# Editing a minibinder against a translation elongation factor-like protein

The target was a translation elongation factor-like protein from unclassified Candidatus Omnitrophota, possibly a single domain of it.

Target sequence: MQGEPVGVVTHYFSKPKVAVVKIKKGKIEIGDTLGFHGHTTNFKQKIDSLEIDHKAVETASKGREVGLQVKARVRPHDVVYKI

Starting binder: QEVEFESEVNAKSVDGISSVKSEDGKLILKIKGVEYKAKISPKSKFSEVSLGKDEVQKLRLASIDKNTYQADFGGKSFEIEKLSDDRFRITNLN

In silico complex, binder last:
């Protein structure tokens, strides 16, 4: 996957298609394009919304877990890249 | 598997969930004798409640729509639909 690794998937809600990403390095912001990569996962997606514990945020930095809607299934331990 | 609950009262359990209610902007679940209160909002897609020190006692909740949620706990997933003020439907997603 191209880009700089910024985090890992820690959880996925199949019904609302929400991924939870733990940010390990740098930050994620609305408008970023993120790549998701793992054994069964390989796609890119522009991020239109970010949430932390029931509240919308515009940016999230290292150490935070964020919820974001994804267009395809992800799995725990999938790596998230900022492209 | 699908089971309907009446809020707060019914003895029938769905994989350890023994009651569900909504109150004061929260969804309140009793799971294996422990009460979890998760904030809910029409604008929020994700909530997380931890009452223990590790991941196995963490309730994760995500909104599907205004009255429908996915609740994940102990490696199991459930859909919770609010049918009325005191009635909920729980569907096992595993």
């Amino acid at each position: 996957m191209q880009g700089e690794p910024v985090g890992v998937v820690t959880h996925y809600f199949s019904k609302p298609k929400v991924a939870v990403v733990k940010i390990k390095k740098g930050k994620i912001e609305i408008g970023d394009t993120l790549g998701f990569h793992g054994h069964t996962t390989n796609f890119k997606q522009k991020i239109d919304s970010l949430e932390i514990d029931h509240k919308a945020v515009e940016t999230a930095s290292k150490g935070r877990e964020v919820g974001l809607q994804v267009k395809a299934r992800v799995r725990p331990h999938d790596v998230v890249y900022k492209i | 598997q699908e089971v309907e609950f009446e809020s707060e009262v019914n003895a029938k359990s769905v994989d350890g969930i023994s009651s569900v209610k909504s109150e004061d902007g929260k969804l309140i679940l009793k799971i294996k004798g422990v009460e979890y209160k998760a904030k809910i909002s029409p604008k929020s897609k994700f909530s997380e409640v931890s009452l223990g020190k590790d991941e196995v006692q963490k309730l994760r909740l995500a909104s599907i729509d205004k009255n429908t949620y996915q609740a994940d706990f102990g490696g199991k997933s459930f859909e919770i639909e609010k049918l009325s003020d005191d009635r909920f439907r729980i569907t096992n997603l595993n």

Every structure and outcome here came from computational prediction, and none was confirmed by experiment.

## The binder's loop around F46 and strand 7

Step 1 made the edit F46Q in the starting design, the first lead. The binder's F46 sat in a loop, with its ring against target F13, V20 and G67 and its backbone hydrogen bonded to target E51 and H54. The modelled interface deteriorated sharply, and the variant could not be placed reliably on the target. Glutamine offers the same backbone groups, so the likely loss was the large nonpolar ring covering a hydrophobic patch.

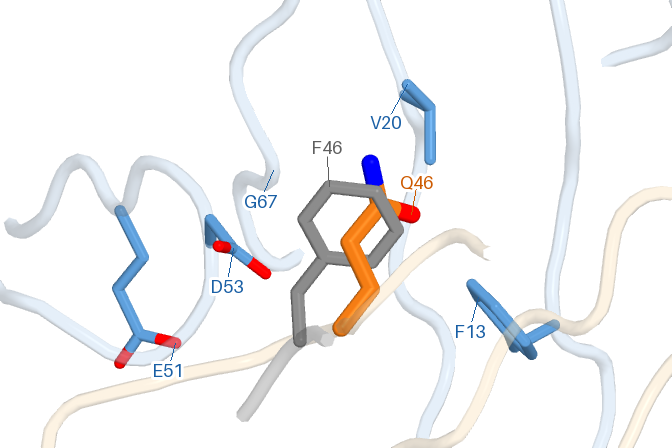
F46Q overlaid on the earlier pose near target F13, V20, E51 and G67, with the old side chain gray, the new one orange and target residues blue. Throughout, dashed lines are the polar contacts of just the one model drawn; the text goes by what most predictions agree on, which may be fewer bonds.

Step 2 tried Q70L on binder strand 7. Q70 lay against target F13 and P16 and hydrogen bonded to the backbone of target S14 and K15. A large deterioration of the modelled interface followed, leaving no dependable binding arrangement. Leucine is close to glutamine in size but cannot form side-chain hydrogen bonds, which suggested that this target loop needed a polar partner.

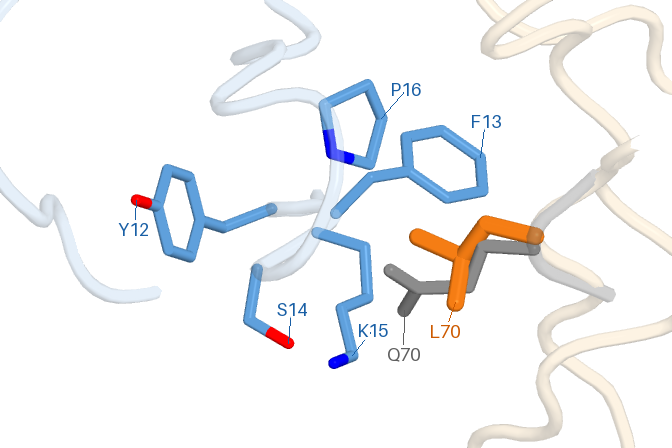
Q70L overlaid on the earlier pose, beside target F13, S14, K15 and P16.

Step 3 combined K39S+K45R. The binder's K39, on strand 4, touched target H54, while its loop residue K45 rested on target E51 and bonded to it through the backbone. The modelled interface was essentially unchanged, and neither edit was kept. S39 and R45 reproduced the old contacts, and binder Q70 gained packing against target K15. Neither lysine side chain appeared to be specifically required.

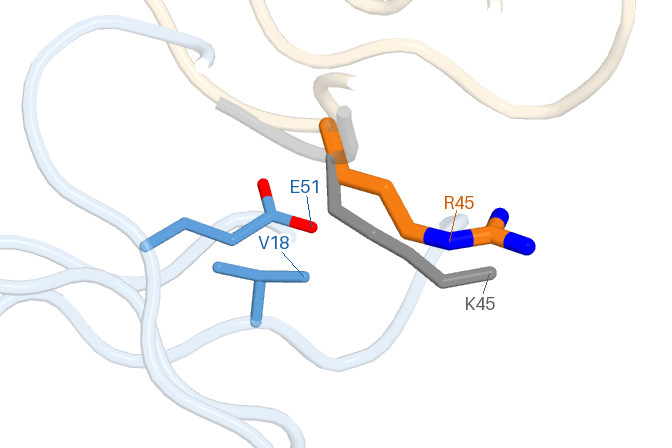
K45R with target V18 and E51.

Step 4 introduced Q70E, replacing the amide that met the backbone of target S14 and K15 with an acid. The modelled interface held level, so the current lead retained Q70. E70 still touched target F13 and P16 and still bonded to that backbone. Elsewhere, binder K58 and R60 formed salt bridges with target E65, and binder A62 reached target V18. Against this, binder D72 lost its hydrogen bond to target H11, and binder L93 left target K15. Glutamate probably served because it preserved glutamine's length and ability to accept hydrogen bonds.

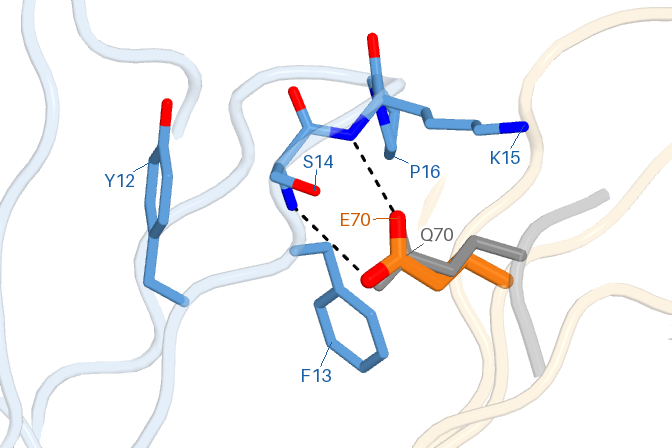
Q70E beside the target stretch from Y12 to P16.

In step 5, Q70S shortened the same side chain, which had spanned target F13 through P16. The modelled interface deteriorated, and the binder's placement became uncertain. Serine is polar but presumably fell short of the target backbone. Together, the three substitutions suggested that position 70 needed both reach and a hydrogen-bonding tip.

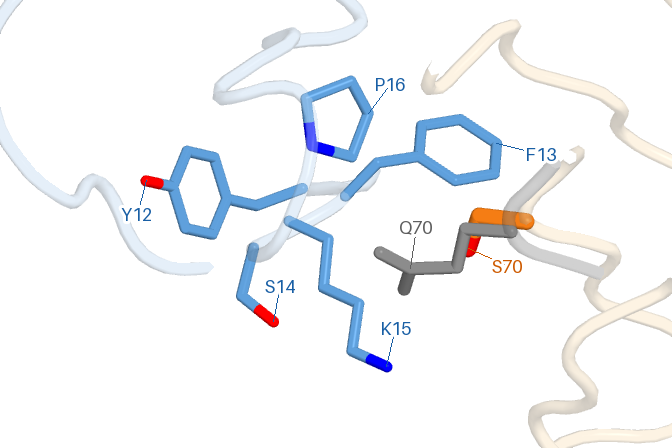
Q70S with target F13, S14, K15 and P16.

## Around target E51, H54 and K15

Step 6 tested K45R+L61Y. Binder K45 contacted target E51, and L61, on binder strand 6, only grazed target F13. No appreciable change appeared in the modelled interface, and the pair was set aside. R45 kept its contacts and added a hydrogen bond to target Q69, while Y61 packed against and hydrogen bonded to target H54. The extra bonds brought no net benefit, perhaps because these polar groups were about as well satisfied by water.

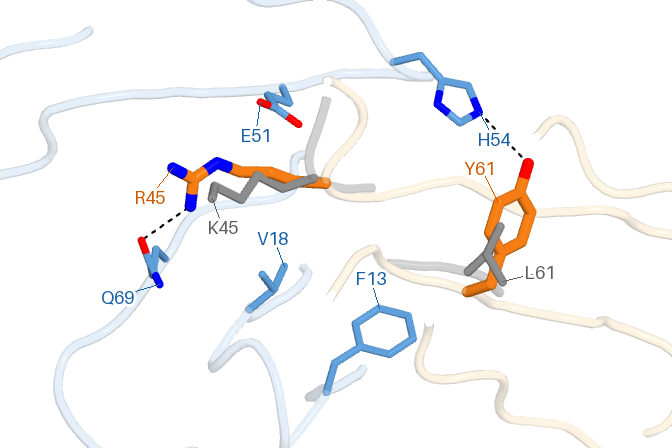
K45R+L61Y among target F13, V18, E51, H54 and Q69.

Step 7 applied K39A+F46S, trimming both the binder lysine on target H54 and the ring on target F13, V20 and G67. The modelled interface deteriorated severely, with no trustworthy pose to inspect. The edits were not tested separately. Loss of the ring was the likelier cause, since a small residue at binder position 39 had been tolerated in step 3.

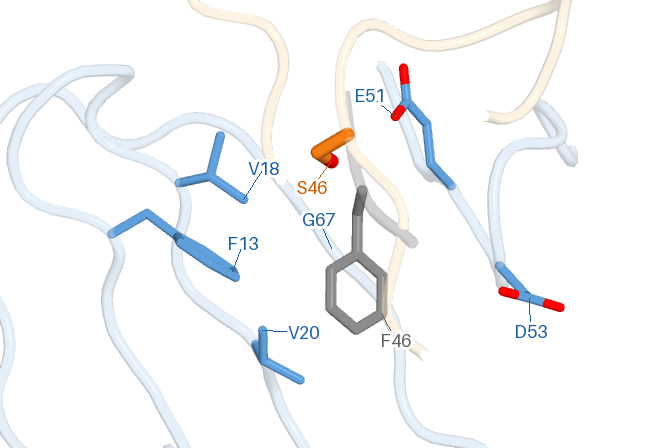
F46S superimposed on the earlier pose, near target F13, V18, V20 and G67.

Step 8 made E79D on binder strand 8, where E79 formed a salt bridge with target K15. This left the modelled interface about where it had been, and the edit was not adopted. D79 kept the salt bridge, and binder Q70 picked up packing against the same lysine. The flexible target side chain could apparently accommodate an acid one carbon shorter.

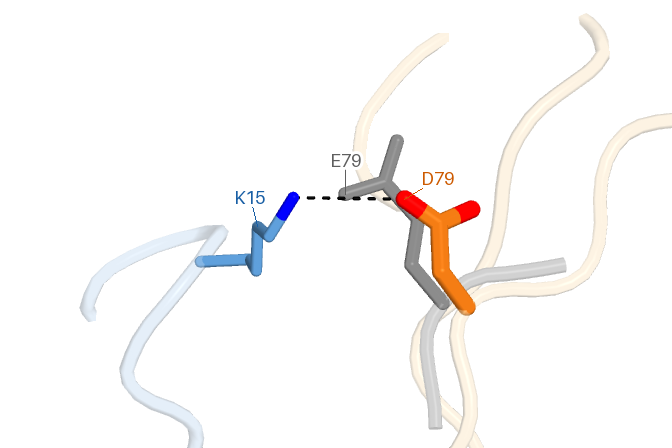
E79D opposite target K15.

Step 9 put F46N into the binder loop, exchanging the ring over target F13, V20 and G67 for a short amide. The deterioration of the modelled interface was large, and no convincing complex emerged. Asparagine thus behaved like glutamine, strengthening the inference that this patch needed nonpolar bulk. Whether that bulk had to be aromatic was not tested.

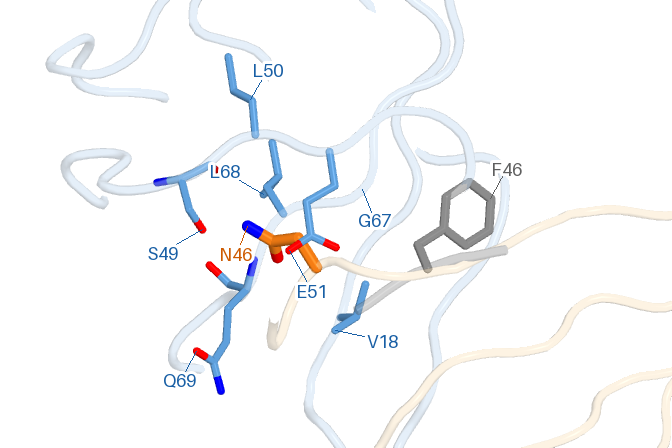
F46N overlaid on the earlier pose, with target V18, S49, E51, G67 and Q69.

## Binder strand 6 across target H11 and F13

Step 10 paired K32N+R60Y. Binder K32 lay in a loop without lasting target contact, whereas R60, on strand 6, lay across target H11 and F13. The modelled interface neither improved nor deteriorated noticeably, and the current lead stood. Y60 touched the same two residues, N32 made no consistent contact, and binder I64 lost its packing on target P16. Position 60 therefore seemed not to need a positive charge.

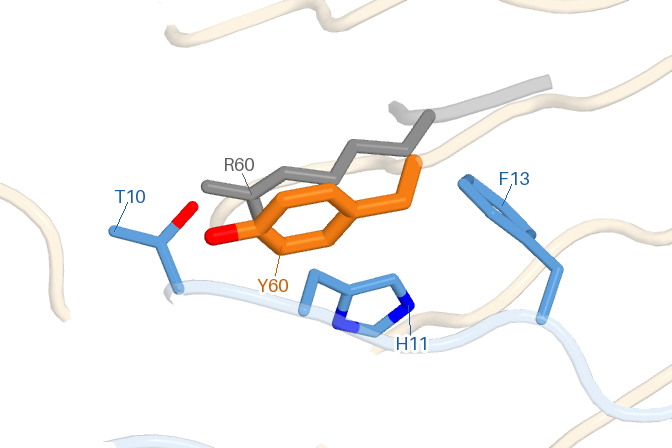
R60Y next to target T10, H11 and F13.

In step 11, A62R replaced a small strand 6 side chain that rested on target F13. The modelled interface deteriorated, and the new contacts could not be read with confidence. A long, charged side chain was probably hard to fit beside the nonpolar target residues F13 and V18, where it would have had to shed water.

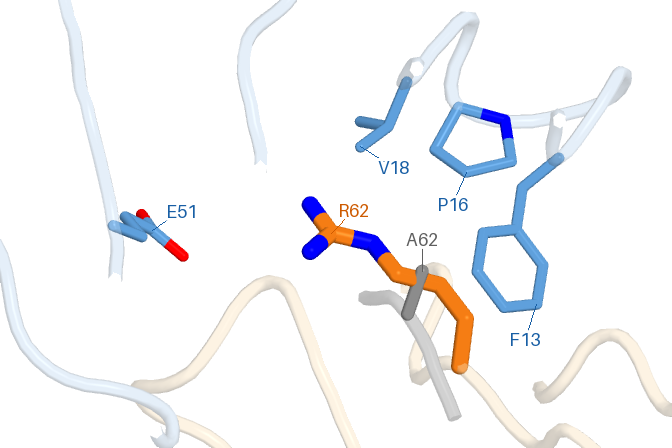
A62R with target F13, P16, V18 and E51.

Step 12 changed the neighbouring binder residue with L61Q. The leucine had made only glancing contact with target F13. The modelled interface deteriorated greatly, and the binder found no well-defined position. So slight a contact did not explain the result. Because tyrosine had been tolerated here in step 6, one possibility was that a bulky, largely nonpolar residue supported the binder's own structure.

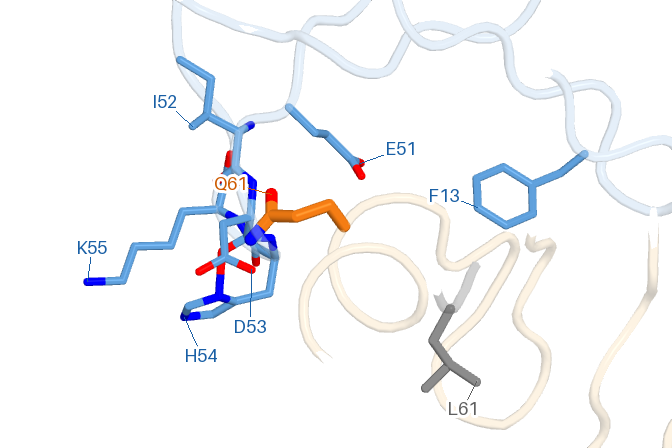
L61Q laid over the earlier pose, near target F13 and the stretch from E51 to K55.

Step 13 joined A62V+E79W, altering the binder alanine on target F13 and the glutamate paired with target K15. Under these edits the modelled interface deteriorated, and the docking was too uncertain to interpret. Tryptophan could not have kept the salt bridge, and valine, which branches next to the backbone, may have fitted poorly. Either edit or both could have been responsible.

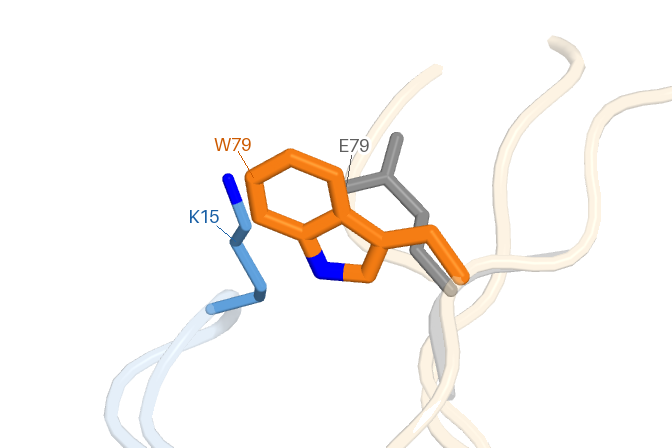
E79W superimposed on the earlier pose beside target K15.

Step 14 tried K45R+A62K, at binder residues that touched target E51 and F13 respectively. The result was a steep deterioration of the modelled interface, without a credible bound pose. K45R had appeared in two neutral variants, so suspicion fell on A62K. As with A62R, the likely problem was a positive charge pressed against a nonpolar surface.

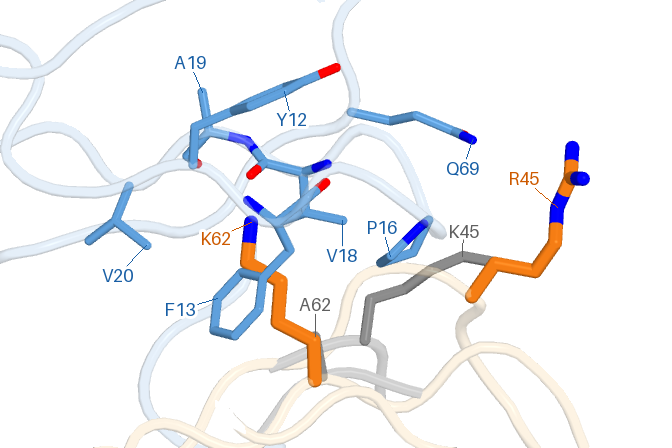
K45R+A62K overlaid on the earlier pose, among target F13, P16, V18, V20 and Q69.

Step 15 made R60M alone, replacing the binder arginine that lay on target H11 and F13. The modelled interface improved, and this variant became the current lead. M60 touched the same two residues, so the contacts alone did not account for the gain. Methionine may have preserved arginine's flexible packing without the cost of partly burying a charge. Tyrosine, also uncharged but stiffer and bulkier, had given no gain alongside K32N, so shape probably mattered too.

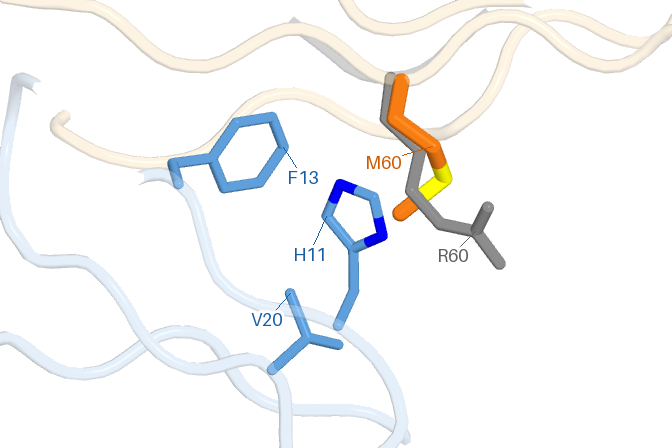
R60M with target H11, F13 and V20.

## The target surface at F13, V18 and V20

Step 16 added E48P to the current lead carrying M60. In that design, the binder's loop residue E48 made a backbone hydrogen bond to target D53. An improvement in the modelled interface followed, and the edit was carried forward. P48 lightly brushed target F13, V20 and G67. Binder F46 took over packing on target E51 from binder K45 and lost its backbone bond to target H54.

Proline may have stiffened the loop in a useful shape while offering a small nonpolar ring to the hydrophobic patch. It also removed a negative charge that had sat near target E65 in the starting design, which could have contributed.

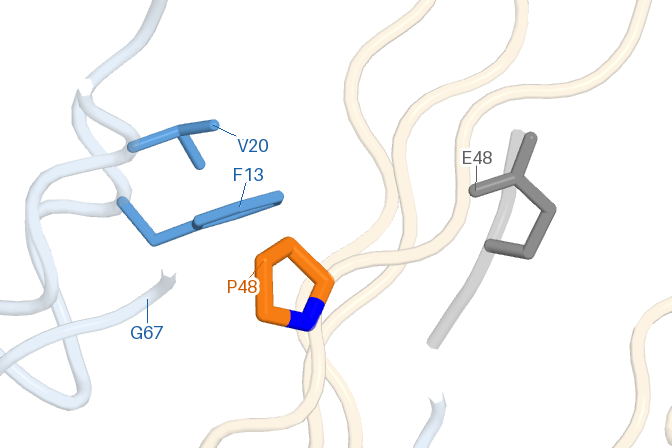
E48P near target F13, V20 and G67, with the old binder overlaid on the new pose.

Step 17 brought E6K+A62L into the current lead, which now held M60 and P48. E6, on binder strand 1, had no persistent target contact, and binder A62 touched target F13. The modelled interface improved greatly, and both edits were retained. L62 packed against target V18 as well as F13, while K6 remained without a regular partner.

Other contacts shifted as well. Binder S44 and the backbone of binder S47 gained hydrogen bonds to target H54, and binder E79 gained packing on target K15. Binder K39, Q70 and L93 lost packing on target H54, P16 and K15, respectively. Leucine plausibly filled hydrophobic space that alanine had left open, with more reach than valine and without the charge of arginine or lysine. However, A62L was never separated from E6K, and the other position 62 variants had lacked M60 and P48, so this remained an inference.

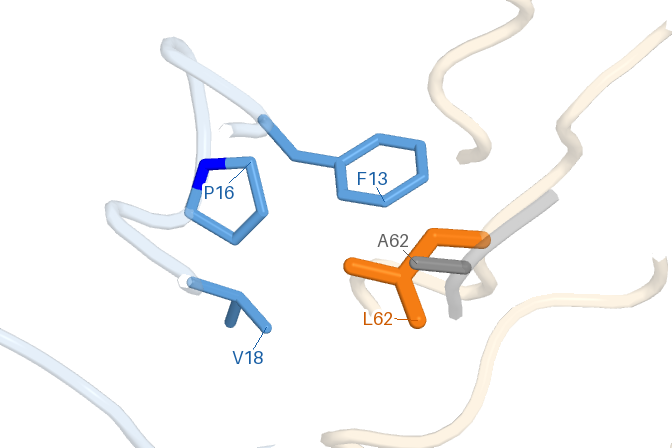
A62L beside target F13, P16 and V18.

## The whole interface

The best design overall was the one from step 17. It carried E6K+E48P+R60M+A62L, and its modelled interface was confidently predicted and greatly improved over the start.

Final binder: QEVEFKSEVNAKSVDGISSVKSEDGKLILKIKGVEYKAKISPKSKFSPVSLGKDEVQKLMLLSIDKNTYQADFGGKSFEIEKLSDDRFRITNLN

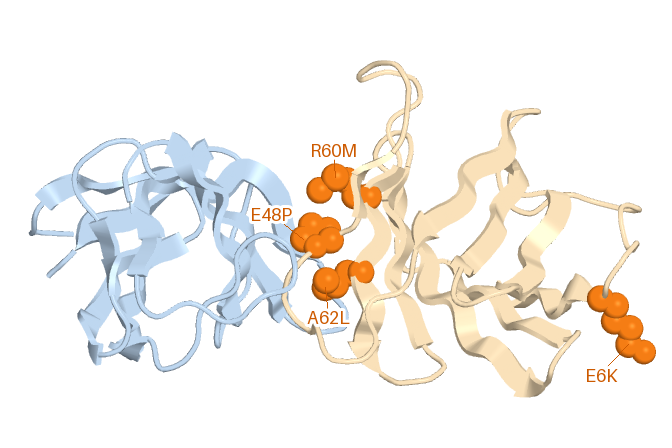
The whole final complex, with the target pale blue, the binder pale orange and the side chains that differ from the start shown as orange spheres.

The predictions favored nonpolar cover for the target strands around F13, V18, V20 and G67. In the final complex, binder M60 lay on target H11 and F13, binder L62 on target F13 and V18, and binder P48 on target F13 and V20. Binder F46 had shifted to lie against target V18, S49, E51 and G67 through Q69. The preferred side chains were phenylalanine at 46, proline at 48, a flexible uncharged chain at 60 and, probably, leucine at 62.

Around that centre, the favored design kept polar partners. Binder position 70 did best with glutamine or glutamate reaching the backbone of target S14 and K15, and either acid at binder position 79 paired with target K15. Binder D72 bonded to target H11, and binder S44 and S47 to target E51 and H54, although these three binder residues were never varied.

The predictions disfavored polar replacements for binder F46, leucine or serine at 70, glutamine at 61 and positive charge at 62. Extra hydrogen bonds from positions 45 and 61 made no evident difference. Overall, they favored a binder that fitted uncharged side chains over the target's hydrophobic patch while keeping its polar contacts with the loops on either side.